The target was a rhodanese-related sulfurtransferase from Actinomycetes: MSYAGDLAPATAWDHIAAGAVLVDVRTEGEWTHIGVPDTSALNTEPVFIQWNLANGSNNPQFLAELLQAVPTEKSLVVLCRSGARSIAAATAATAAGYTAYNVLEGFEGEPDRYGDRVVNGWKNRKLPWR

The starting antibody Fv, with heavy (HC) and light (LC) chains each numbered sequentially, was: VH: QVQLVQSGAEVKKPGASVKVSCKGSGYNFKRSEIHWVRQAPGQRLEWIGEILNIIGKTKYNQKFKGRVTLTVDISASTAYMELSSLRSEDTAVYYCARQEYEIVLDIWGQGTLVTVSS VL: DVVMTQSPLSLPVTPGEPASISCRSSQSLLDNYGRNQLNWYLQKPGQSPQLLIYGASNRFSGVPDRFSGSGSGTDFTLKISRVEAEDVGVYYCMQSSELPLTFGQGTKVEIK

Every structure and effect described here came from computational prediction rather than measurement.

The first step, HC E33Y, greatly weakened predicted affinity for the target. In CDR-H1, HC Glu33 had sat near the like-charged target Glu28, and tyrosine replaced that pairing with a hydrogen bond and packing. However, HC Lys57 lost its packing against target Trp31, and HC Tyr101 its backbone hydrogen bond to target His33. Making room for the ring may have cost more than removing the repulsion gained.

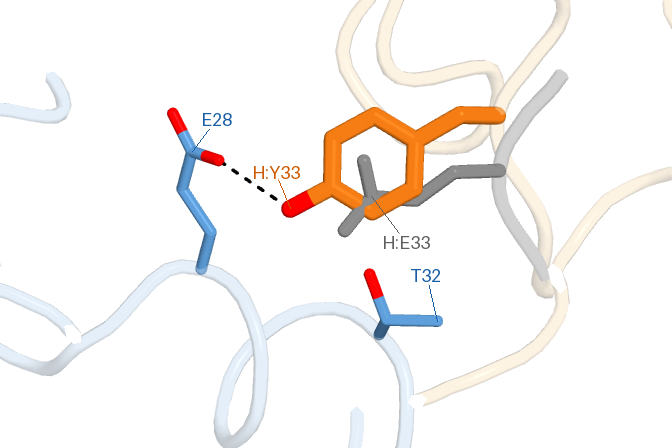
HC E33Y is shown with the old side chain in gray, the new one in orange, and target Glu28 and Thr32 in blue. Throughout, dashed lines are the polar contacts of just the one model drawn; the text goes by what most predictions agree on, which may be fewer bonds.

Modelled in complex with the target, the HC R31L variant was seemingly a much weaker binder. HC Arg31, in CDR-H1, had hydrogen-bonded to the backbone of target Thr32, and had held target His33 through packing and a bond from its own backbone. With leucine, which has no polar tip, the complex could not be placed reliably.

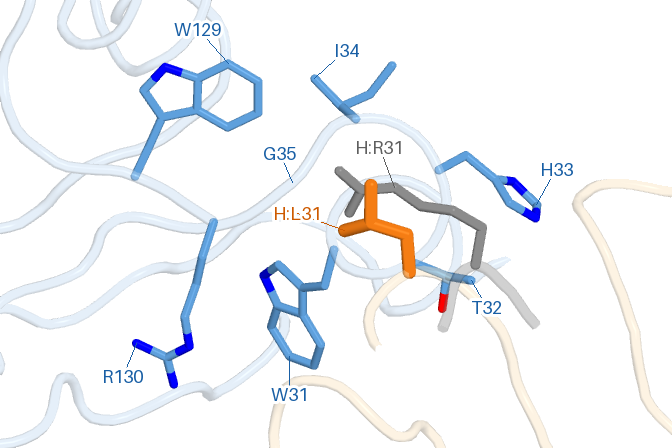
HC R31L is shown with target Trp31 through Gly35, Trp129 and Arg130.

According to the prediction, HC R31N made the binder far worse at holding the target. The binding arrangement was again uncertain. Asparagine can form hydrogen bonds but is short and neutral, so the two swaps together suggested a need for arginine's reach or charge.

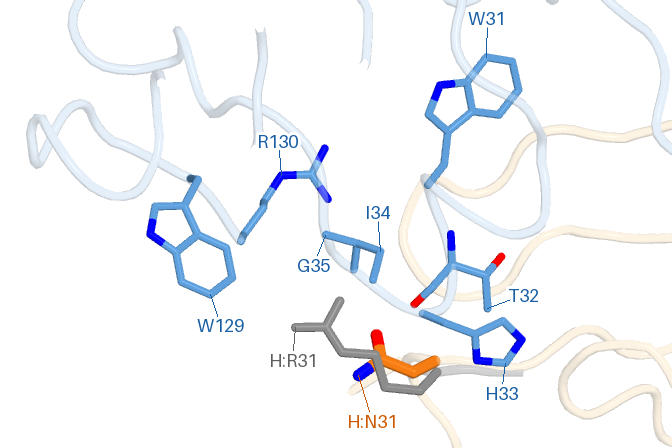
HC R31N is overlaid on the parent pose, with target residues including Thr32 and His33.

Predicted affinity decreased following HC S32G, with the parent sequence as reference. Serine and glycine both only grazed target Thr32. Elsewhere, HC Arg31 gained packing against target Thr32 and HC Ile54 against target Val36, while HC Lys57 came away from target Trp31. These mixed changes gave no clear explanation, although glycine may have loosened CDR-H1.

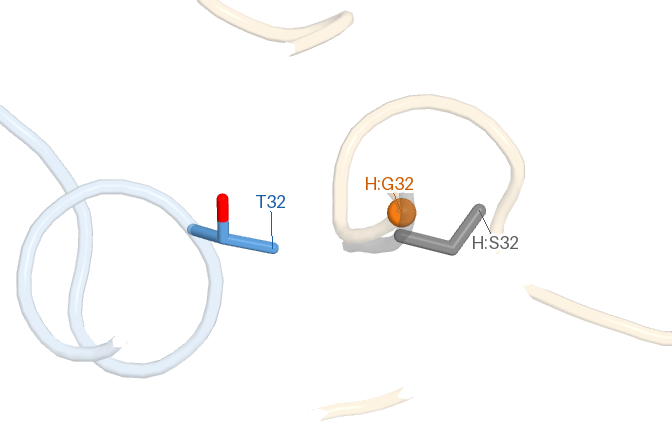
HC S32G is shown beside target Thr32.

Against the target, the LC S97Y form was predicted to perform better than the parent sequence, and it became the new parent. In CDR-L3, serine had scarcely reached target Asn55, whereas tyrosine lay against it and formed a hydrogen bond through its own backbone. HC Ile54 also gained packing against target Val36, though HC Arg31 lost its bond to target Thr32. The broad ring plausibly gave target Asn55 a more complete surface to rest on.

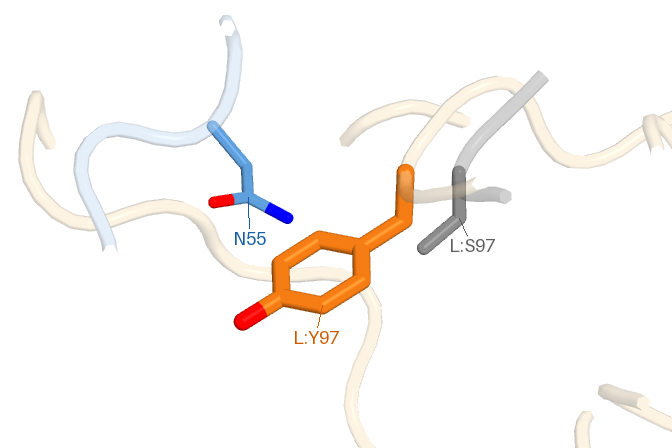
LC S97Y is shown beside target Asn55.

The next swap, HC S32L, weakened computed affinity. Serine's marginal contact with target Thr32 gave way to no lasting contact. Since both glycine and leucine fell short, serine's small polar side chain may have served the shape of the loop.

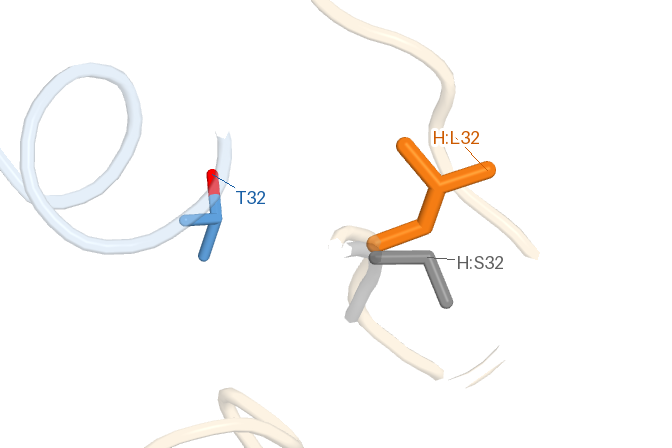
HC S32L is shown with target Thr32.

The modelled HC I55E variant appeared to be a far weaker binder. From CDR-H2, isoleucine had nestled against target Trp31, Val36 and Phe48, and with glutamate no dependable arrangement emerged. Pressing a carboxylate onto this hydrophobic patch would probably strip away its water without supplying a compensating partner.

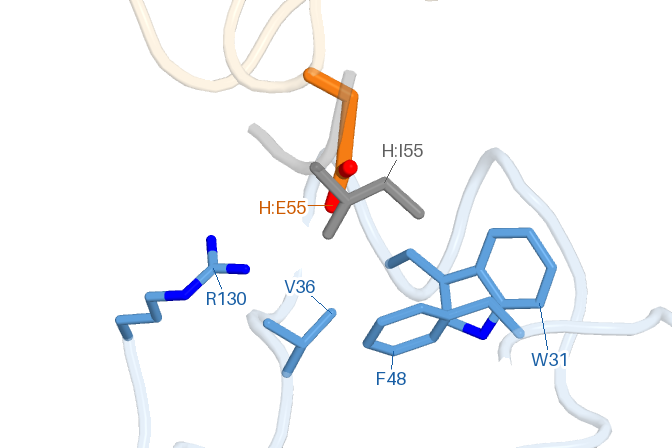
HC I55E is shown with target Trp31, Val36, Phe48 and Arg130.

By the prediction, HC Y101L left the binder about as good at holding the target as before, and the parent was retained. Leucine at this CDR-H3 position preserved both the backbone hydrogen bond to target His33 and the packing against it, so the aromatic ring seemed dispensable.

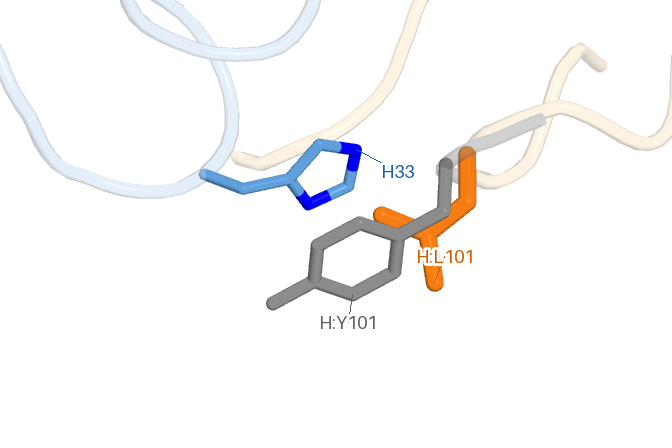
HC Y101L is shown beside target His33.

Relative to the parent sequence, expected affinity was roughly maintained following HC Y101T, which was not carried forward. Threonine kept no persistent contact with the target, while HC Arg31 gained packing against target His33. That may have compensated, or HC Tyr101 may have contributed less than its contacts implied.

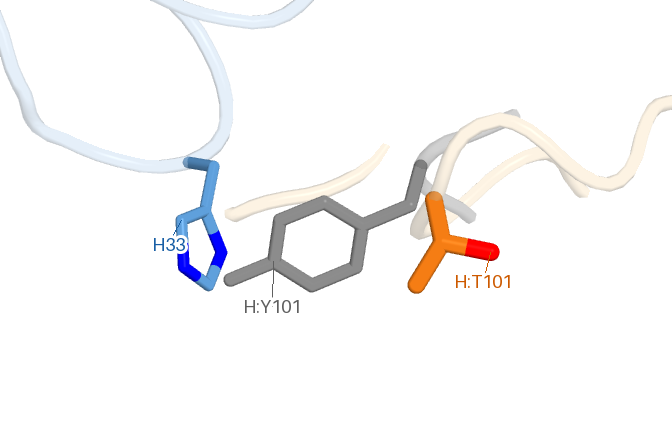
HC Y101T is shown with target His33.

The LC Y33R form performed worse than the parent sequence in the prediction. In CDR-L1, tyrosine had covered target Asn55 and Gly56, but arginine merely brushed target Ala54, and HC Ile54 lost its packing against target Val36. A flat ring probably suited the exposed backbone around a glycine better than a flexible, charged chain did.

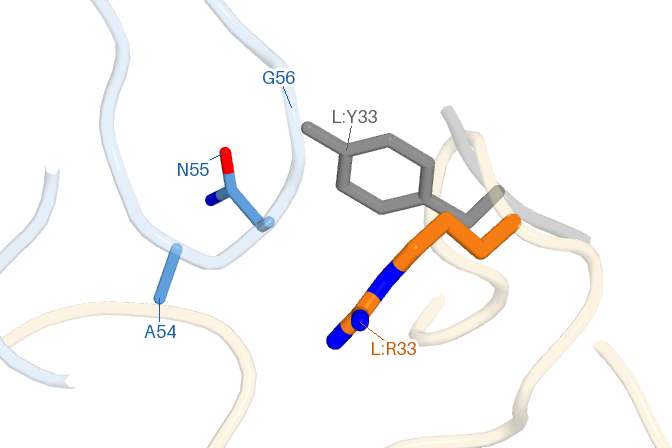
LC Y33R is shown with target Ala54, Asn55 and Gly56.

The charge reversal LC E98R lowered predicted affinity for the target. Both residues made only glancing contact with target Asn55 from CDR-L3, so the contacts did not explain the decline.

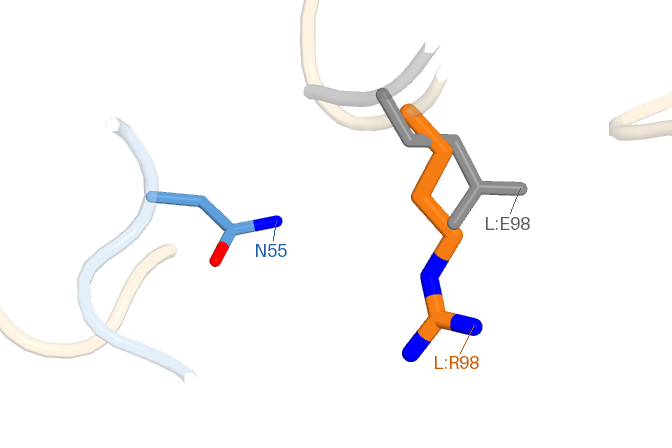
LC E98R is shown beside target Asn55.

In the modelled complex, the HC V104P variant was seemingly a stronger binder, and the swap joined LC S97Y in the parent sequence. Neither valine nor proline engaged the target consistently, but nearby HC Tyr101 gained packing against target Gly29. Proline restricts backbone rotation and may have held CDR-H3 in a favorable shape.

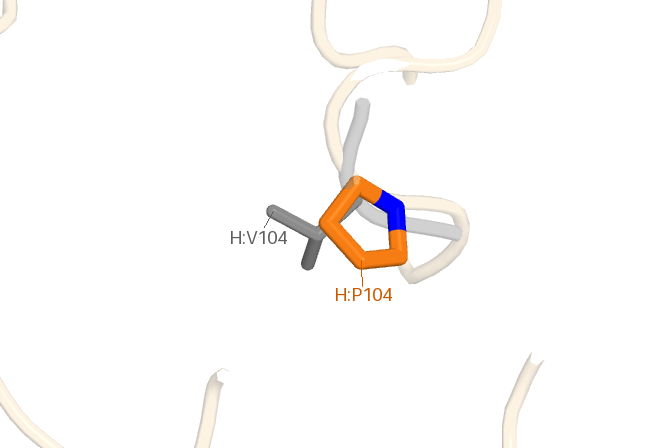
HC V104P is shown with no target residue near enough to be drawn.

According to the prediction, HC L52E made the binder much worse at holding the target. This CDR-H2 leucine had rested against target Glu28 and Trp31, and the glutamate variant could not be positioned with confidence. HC Glu33 and HC Glu50 already lay near target Glu28, so another carboxylate likely added repulsion while removing nonpolar packing.

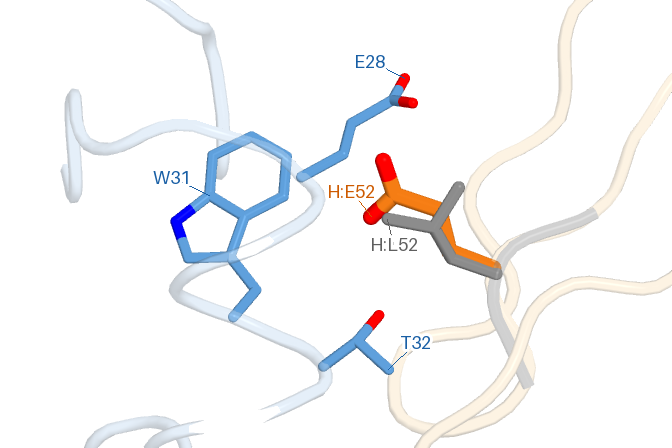
HC L52E is overlaid on the parent pose, with target Glu28, Trp31 and Thr32.

Following HC L52V, computed affinity increased over that of the parent sequence, and the swap was kept. Valine still lay against target Glu28 but no longer packed against target Trp31, so the contacts alone did not account for the gain. Taken with the glutamate result, it suggested that a compact, uncharged side chain fitted this site best.

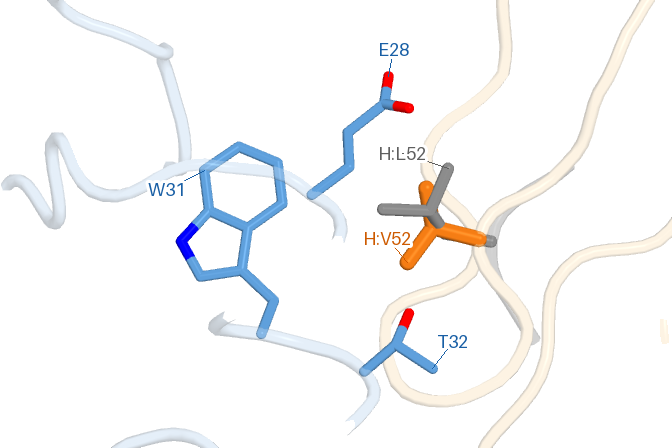
HC L52V is shown with target Glu28, Trp31 and Thr32.

Against the target, the LC Y97G form was predicted to fare worse than the parent sequence. Glycine retained the backbone hydrogen bond to target Asn55 but lost the packing. This supported the inference that tyrosine's advantage over serine had come at least partly from its ring.

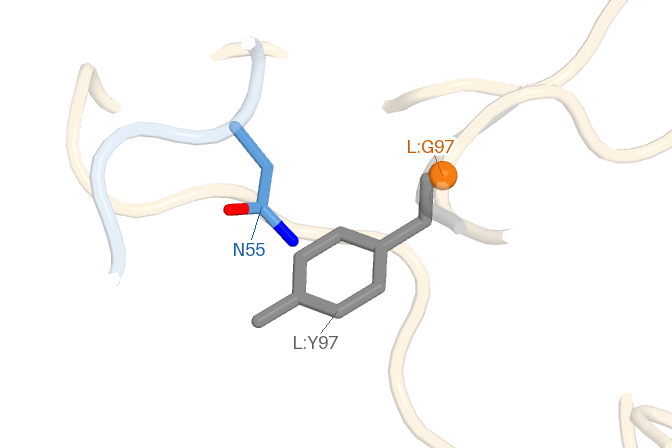
LC Y97G is shown beside target Asn55.

The best design combined LC S97Y, HC V104P and HC L52V, had a confidently modelled interface, and was predicted to bind far better than the start: VH: QVQLVQSGAEVKKPGASVKVSCKGSGYNFKRSEIHWVRQAPGQRLEWIGEIVNIIGKTKYNQKFKGRVTLTVDISASTAYMELSSLRSEDTAVYYCARQEYEIPLDIWGQGTLVTVSS VL: DVVMTQSPLSLPVTPGEPASISCRSSQSLLDNYGRNQLNWYLQKPGQSPQLLIYGASNRFSGVPDRFSGSGSGTDFTLKISRVEAEDVGVYYCMQSYELPLTFGQGTKVEIK

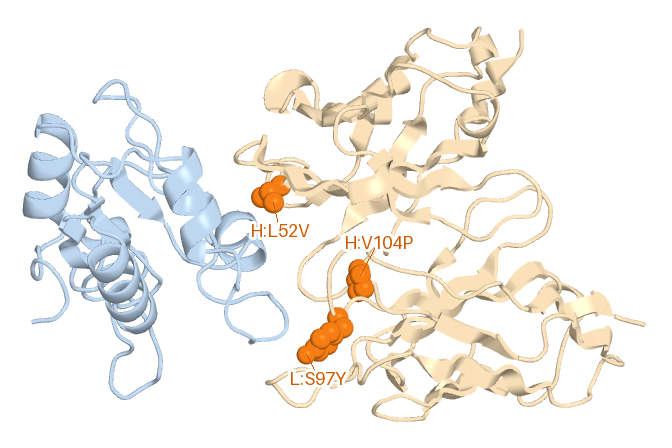
The whole final complex is shown with the target in pale blue, the binder in pale orange, and the side chains that differ from the start as orange spheres.

On the heavy chain, the predictions favored a long, basic arginine at HC 31 beside target Thr32 and His33, a hydrophobic isoleucine at HC 55 against target Trp31, Val36 and Phe48, and a compact valine at HC 52 against target Glu28. In the final model, HC Ile54 also met target Val36 and Arg130, while HC Lys57 and HC Lys59 formed salt bridges with target Glu65, though these positions were never varied. On the light chain, tyrosines were favored at LC 33 and LC 97, enclosing the target loop around Asn55. Among supporting positions, the predictions preferred serine at HC 32 and proline at HC 104, while HC 101 tolerated leucine or threonine.

The predictions weighed most heavily against glutamate at HC 52 or HC 55, shorter neutral residues at HC 31, and tyrosine at HC 33, despite the like-charge pairing it removed. They also disfavored giving up either of those light-chain rings, placing glycine or leucine at HC 32, and reversing the charge at LC 98.